# A nanobody against a Bacillales nucleotidyltransferase domain

The target is a polymerase beta nucleotidyltransferase domain-containing protein from Bacillales, possibly just one domain of it.

Target sequence: MEENRERILMALKGIITDTLHDTDAKVYLFGSWAREEEKQSSDIDIAVESNSRISSSKWFELHDIIEESTIPYRVDIVNLEHASSALIKNVKKEGILWSGFGND

Starting nanobody: QVQLQESGGGLVQAGESLRLSCAASGGSLSPYDLGWFRQAPGKEREFVASIDLFDGKTYAMDFVKGRFTISRDNSKNTLYLQMNSLKPEDTAVYYCAAIYAVSKSGSNPRRLYWGQGTQVTVSS

Every structure and effect on binding here comes from computation, not experiment. Numbering runs sequentially along each chain, without an antibody scheme.

The starting binder lies across a target helix, surrounding its F60 with F37, F47, S50, A97, I99 and L112. CDR2 hydrogen-bonds to target S56 and S57, while framework R45 pairs with target D64 and E68. CDR3 reaches a target strand at D76 and I77.

Each variant is built from and compared with the reference, the best design so far.

## CDR3 between helix and strand

True or false: relative to the starting design, R110->Q would favor binding.

Prediction: True, by a large margin. Both residues pack against target W59 and keep a backbone-to-backbone hydrogen bond with target I77. Arginine bonds to target H63 through its backbone, whereas glutamine uses its side chain and also packs there. A shorter, neutral amide probably fits this spot better. The variant becomes the reference.

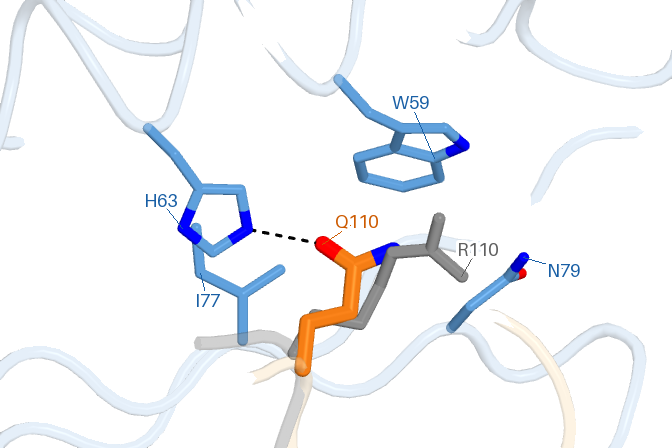
R110->Q beside target W59, H63 and I77, with the old side chain gray, the new one orange and target residues blue. Dashes in these pictures mark polar contacts in a single prediction; the text counts only contacts that most of the models share.

Is Y59->S + I99->N + P109->M affinity-enhancing, affinity-reducing or neutral?

Prediction: Strongly affinity-reducing, with no reliable pose. In the reference, binder Y59 rests on target S55 and S57, P109 on target D76, and I99 on target W59, F60 and H63. A polar asparagine may suit those rings poorly, though any of the changes could be responsible.

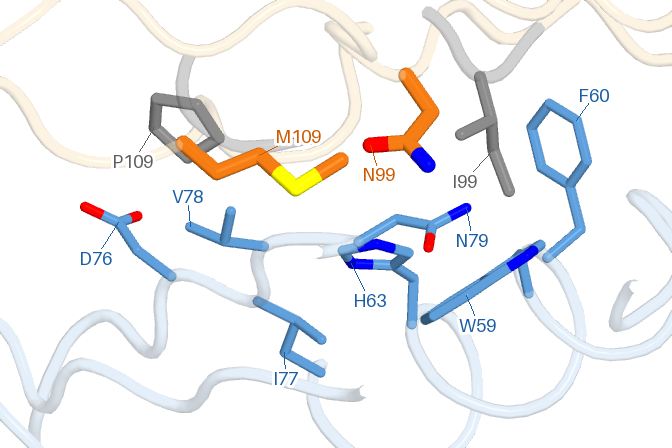
I99->N and P109->M with target W59, F60, H63 and D76.

Statement: F54->Y + S107->Y + L112->T would impair recognition of the target. True?

Prediction: True, severely, and the binder cannot be placed with confidence. In the reference, F54 lies against target R53 and H82, S107 grazes target V78 and L87, and L112 covers target F60 and H63. Shrinking that leucine plausibly removes useful nonpolar surface.

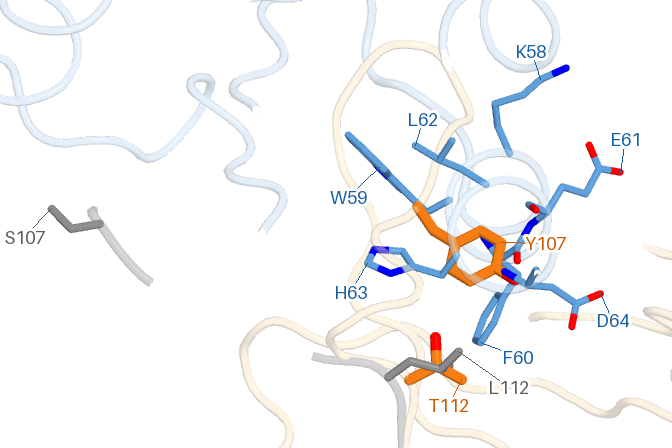
S107->Y and L112->T laid onto the reference pose, with target W59, F60 and H63.

Should I prioritize L34->R + I99->L + S107->R when choosing binders to make?

Prediction: Yes, binding rises. Position 34 still only brushes target F60, and leucine keeps the contacts of I99. Where serine hardly reached, R107 lays its long chain against target F30 and L87 and forms a salt bridge with target D45. Binder K104 also gains bridges to target D43 and D76. Matching this acidic patch is a likely benefit, though no change is isolated. All three enter the reference.

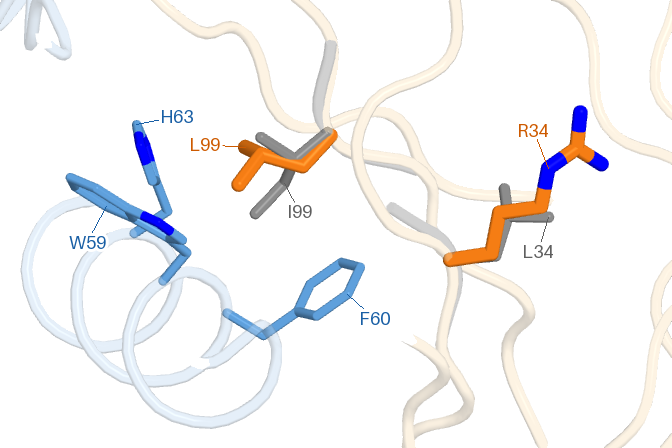
I99->L and L34->R near target W59, F60 and H63.

## The S56 region and the acidic patch

True or false: D33->A + S50->P + R107->Y would favor binding.

Prediction: False; binding is much weaker. Alanine keeps the packing of D33 on target S56 and F60, but proline loses serine's hydrogen bonds to target S56 and S57. Binder D52 lets go of S56 too. Y107 packs on target F30, V78 and L87, yet offers target D45 only a hydrogen bond in place of a charge pair.

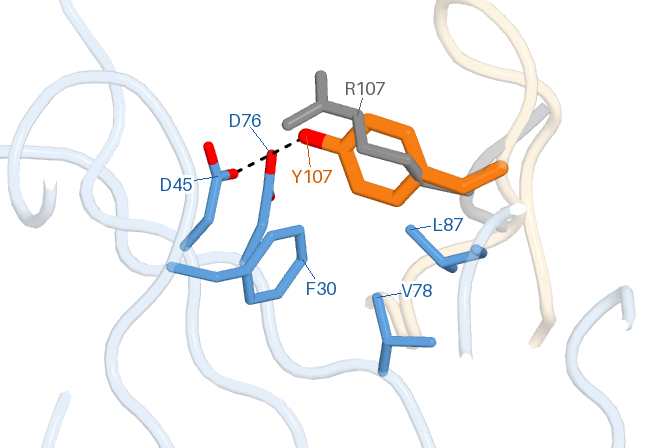
R107->Y among target F30, D45, V78 and L87.

How would you classify the effect of R34->D + S50->D + F54->N on affinity?

Prediction: Sharply affinity-reducing. Position 34 stays marginal, and N54 still touches target R53. D50 keeps the bond to the backbone of target S57, but both it and binder D52 lose their bonds to target S56. Binder F47 also leaves target F60. A carboxylate may be hard to accommodate so near that ring.

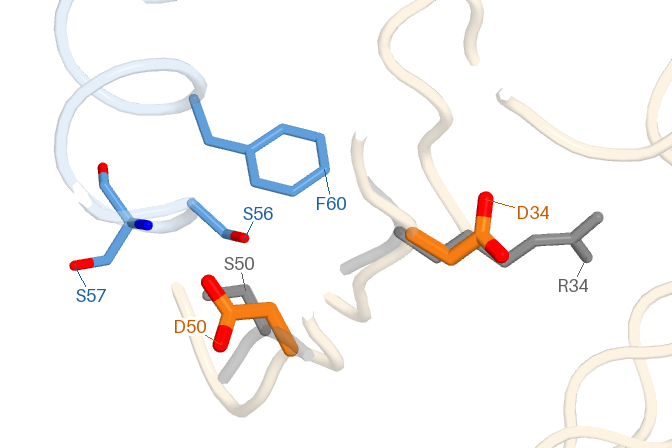
S50->D and R34->D with target S56, S57 and F60.

Statement: Y32->L + F54->L + L99->T would impair recognition. True?

Prediction: True, greatly, and no dependable pose emerges. The reference has Y32 skimming target H82, F54 on target R53, and L99 against target W59, F60 and H63. Like asparagine earlier, threonine may be too polar for position 99, but it too comes with other changes.

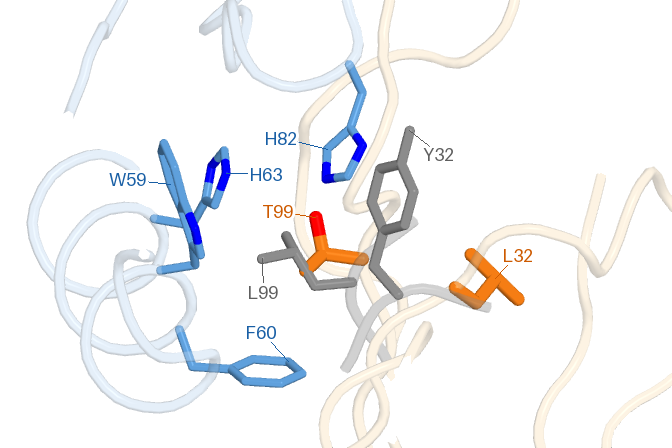
L99->T and Y32->L with target W59, F60, H63 and H82.

Is S50->G + R107->V + R111->F worth prioritizing?

Prediction: No, binding falls steeply and the pose is uncertain. Glycine has no hydroxyl to offer target S56, and neither valine nor phenylalanine can replace the arginines' salt bridges to target D45 and D76. Removing the positive charge of R111 from beside target R74 apparently does not compensate.

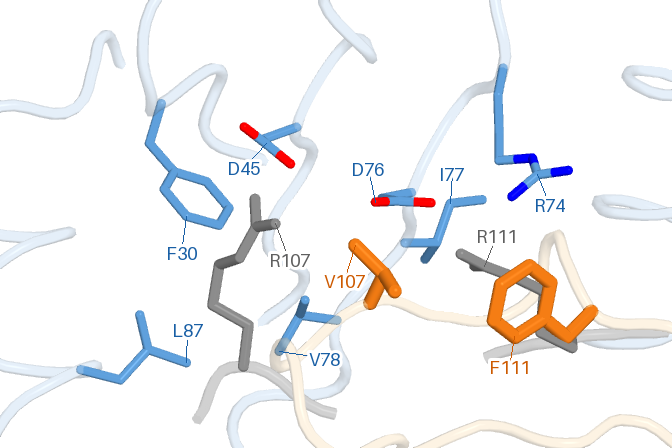
R107->V and R111->F laid onto the reference pose, with target F30, D45, R74 and D76.

True or false: R34->K + S50->E + D52->E would favor binding.

Prediction: False; it strongly disfavors binding. K34 remains peripheral. Both glutamates give up their predecessors' hydrogen bonds to target S56, although E52 finds a salt bridge with target R53. Position 50 and binder F47 both come off target F60, suggesting that the longer side chains disturb the fit along the helix.

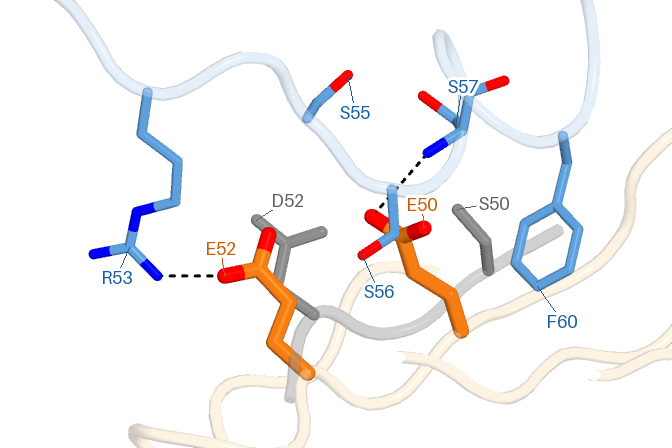
S50->E and D52->E with target R53, S56, S57 and F60.

Does A98->L + P109->Y + R111->Y enhance affinity, reduce it or leave it alone?

Prediction: It reduces affinity greatly, leaving no trustworthy pose. In the reference, A98 scarcely meets target F60, while P109 and R111 both engage target D76. The variant gives up a positive charge and a proline that may help shape CDR3, and the costs cannot be separated.

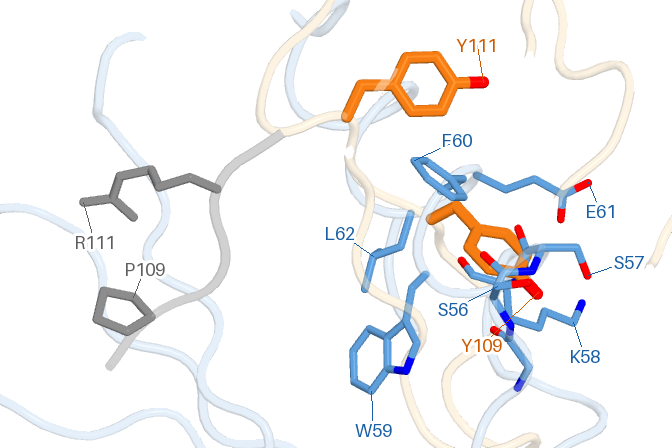
R111->Y and P109->Y laid onto the reference pose, with the target stretch from S55 to L62.

## CDR1 and CDR2 along the helix

Statement: D33->F + L99->I + A101->E would impair recognition. True?

Prediction: Not true; recognition improves. F33 keeps aspartate's contacts with target S56 and F60 and adds W59, so a ring now meets the target's rings. I99 packs as leucine did. E101 hydrogen-bonds to target H82 and packs against it, where alanine had no lasting contact. Meanwhile, binder D52 trades its bonds to target S56 for a salt bridge with target R53. The credit cannot be divided, and all three changes join the reference.

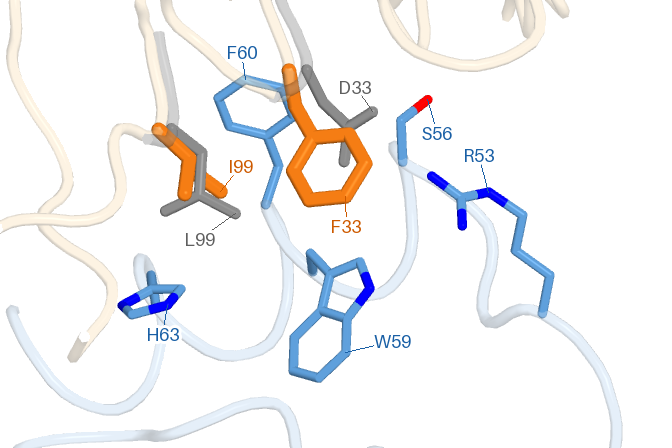
D33->F and L99->I with target S56, W59, F60 and H63.

Should S50->N + D52->S + F54->V be a priority?

Prediction: No, binding drops heavily, and the model settles on no clear pose. The variant replaces the serine bonded to target S56 and S57, along with the charge and ring that engage target R53. That may strip too much support from CDR2.

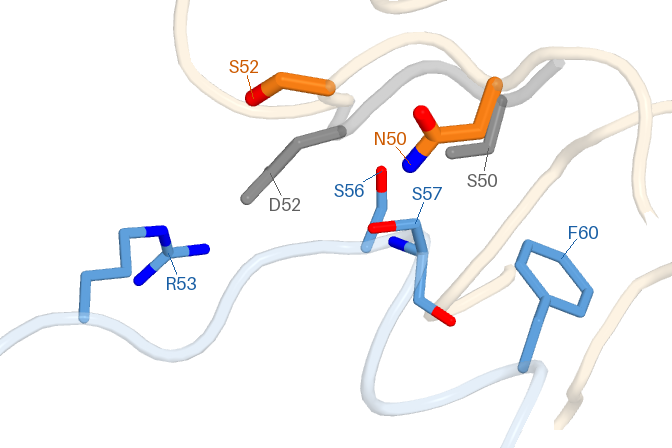
S50->N and D52->S laid onto the reference pose, with target R53, S56, S57 and F60.

True or false: F33->W + I51->V + R111->Q would favor binding.

Prediction: False; it disfavors binding. Tryptophan touches the same target residues as phenylalanine, and position 51 stays marginal. Q111 loses the salt bridge to target D76 and most contact with target R74. Binder D55 also loses its bridge to target R53, and binder S50 its bond to target S57. These polar losses could explain the decline.

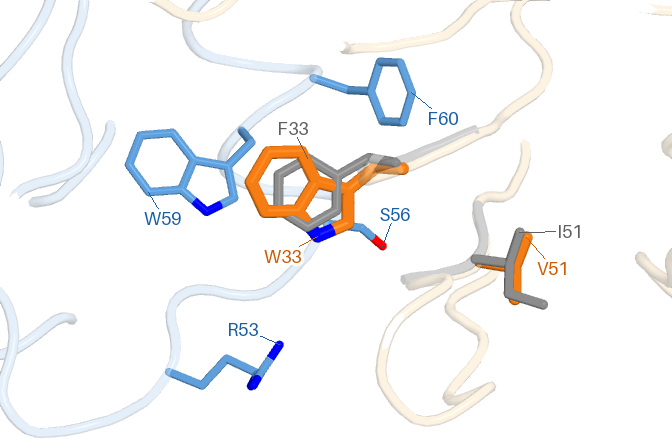
F33->W and I51->V with target R53, S56, W59 and F60.

Is G35->F + S50->K + I51->E affinity-enhancing, affinity-reducing or neutral?

Prediction: Affinity-reducing. F35 packs on target S56 and F60, where glycine made little contact. K50 hydrogen-bonds to target S56 and S57 but leaves F60, and E51 has no stable partner. Binder F33 also loses F60, and binder R45 its bridge to target E68. The added bulk seems to displace existing contacts.

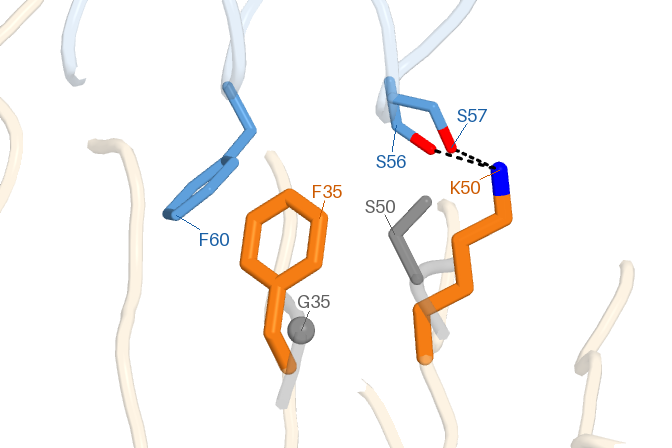
S50->K and G35->F with target S56, S57 and F60.

Statement: Y32->D + S50->Q + A97->D would impair recognition. True?

Prediction: True, and by a lot, with no convincing pose. In the reference, Y32 rests on target H82, while S50 and A97 both meet target F60. Lengthening the serine and putting a charge against that ring are both plausible causes.

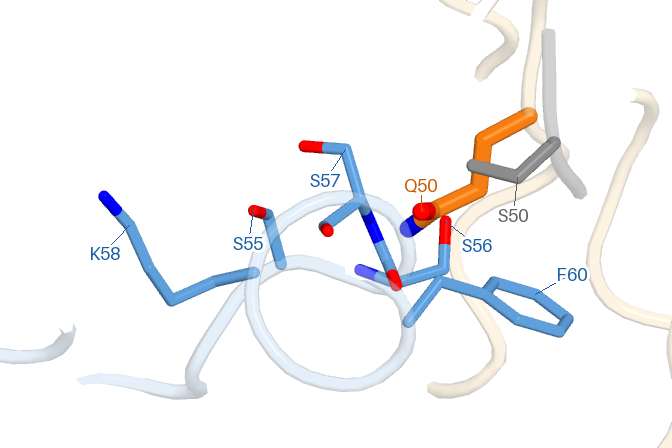
S50->Q laid onto the reference pose, with target S56, S57 and F60.

## The aromatic center and its margins

Should I prioritize I51->L?

Prediction: No particular reason; binding is about the same. Both residues only graze target S56, so this modest reshaping probably matters little. The reference keeps I51.

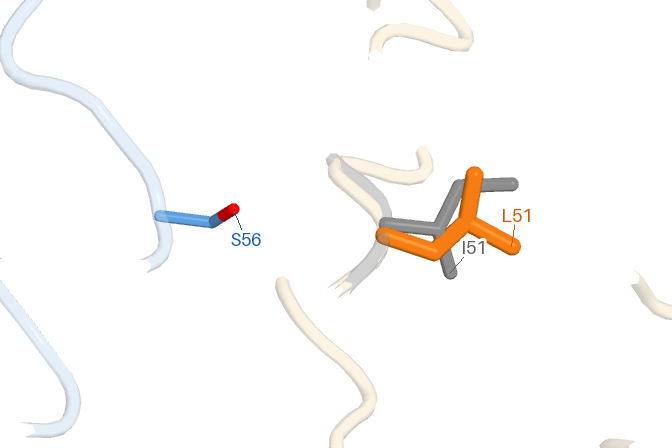
I51->L near target S56.

True or false: I99->F would favor binding.

Prediction: False; this single change weakens binding greatly. Phenylalanine still touches target W59, F60 and H63, and the only contact lost is the salt bridge from binder D55 to target R53. The contacts do not explain so large a drop. Since isoleucine and leucine are both accommodated, the ring may be too bulky or rigid.

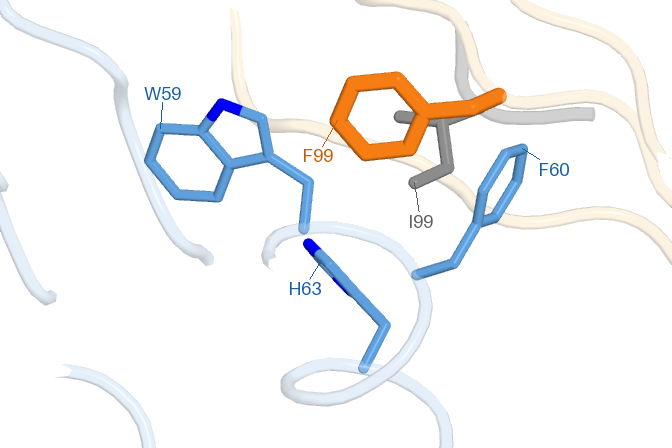
I99->F against target W59, F60 and H63.

How would you classify the effect of R34->Y on affinity?

Prediction: Essentially neutral. Tyrosine, like arginine, hardly touches target F60. This suggests that R34 contributed little to the variant that introduced it. The reference is unchanged.

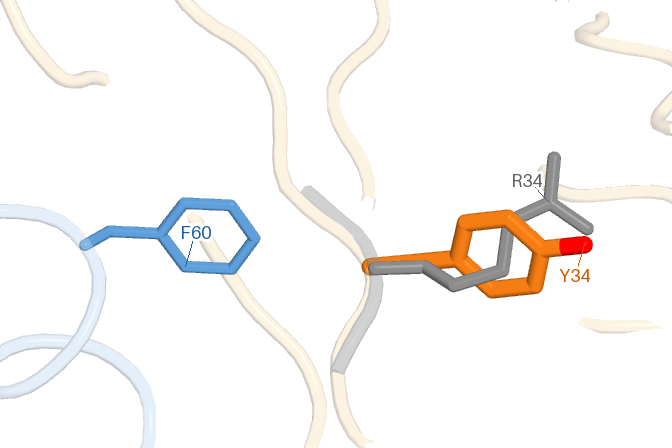
R34->Y near target F60.

Statement: R34->L + R107->S + Q110->R would impair recognition. True?

Prediction: True, recognition suffers. All three changes restore starting residues, and position 34 remains peripheral. S107 loses the salt bridge to target D45 and the packing on target F30 and L87, although binder K104 picks up D45. R110 touches target N79 but gives up the hydrogen bond to target H63. This fits the earlier support for R107 and Q110, and the reference stands.

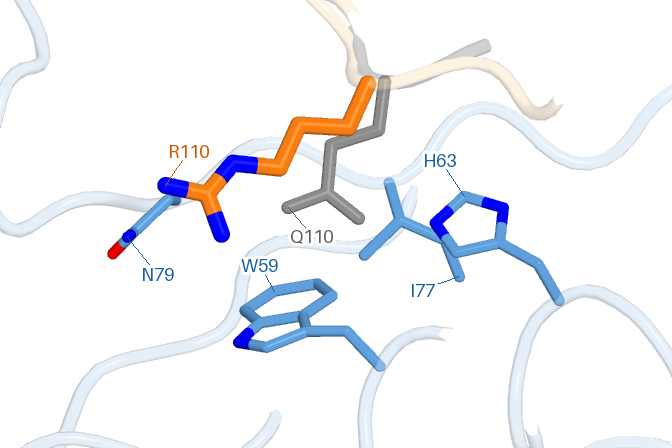
Q110->R with target W59, H63, I77 and N79.

## The whole interface

The best design carries D33->F + L34->R + A101->E + S107->R + R110->Q. It is predicted to bind far better than the starting nanobody, with a confidently modelled interface.

Final sequence: QVQLQESGGGLVQAGESLRLSCAASGGSLSPYFRGWFRQAPGKEREFVASIDLFDGKTYAMDFVKGRFTISRDNSKNTLYLQMNSLKPEDTAVYYCAAIYEVSKSGRNPQRLYWGQGTQVTVSS

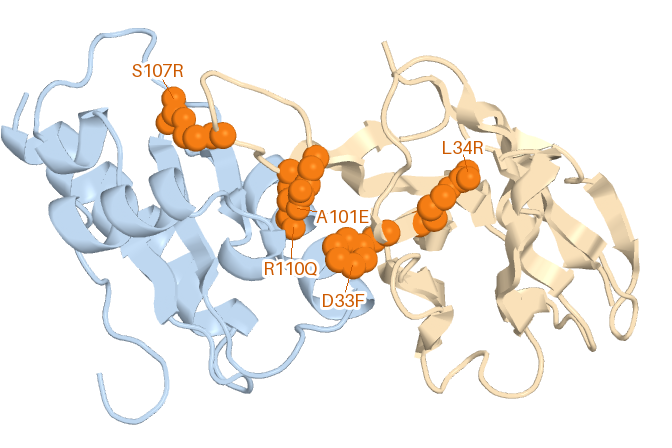
The final complex, with the target pale blue, the binder pale orange and side chains that differ from the start as orange spheres.

The predictions favor nonpolar cover over target W59, F60 and H63, supplied by binder F33, F37, F47, A97, L112 and an isoleucine or leucine at 99. Alongside these, Q110 bonds to target H63 and pairs its backbone with target I77. It is the one improvement shown in isolation.

Around this center, they favor complementary charges. Binder K104, R107 and R111 meet target D43, D45 and D76, binder D52 and D55 meet target R53, and binder R45 meets target D64 and E68. Binder E101 adds a hydrogen bond to target H82. At binder position 50, the small hydroxyl-bearing serine appears to suit target S56 and S57, while positions 34 and 51 tolerate some substitution.

The clearest thing to avoid is phenylalanine at binder position 99. Replacing S50, making position 99 polar, and removing the charge at 107 or 111 also accompany weaker predicted binding every time, though always together with other changes.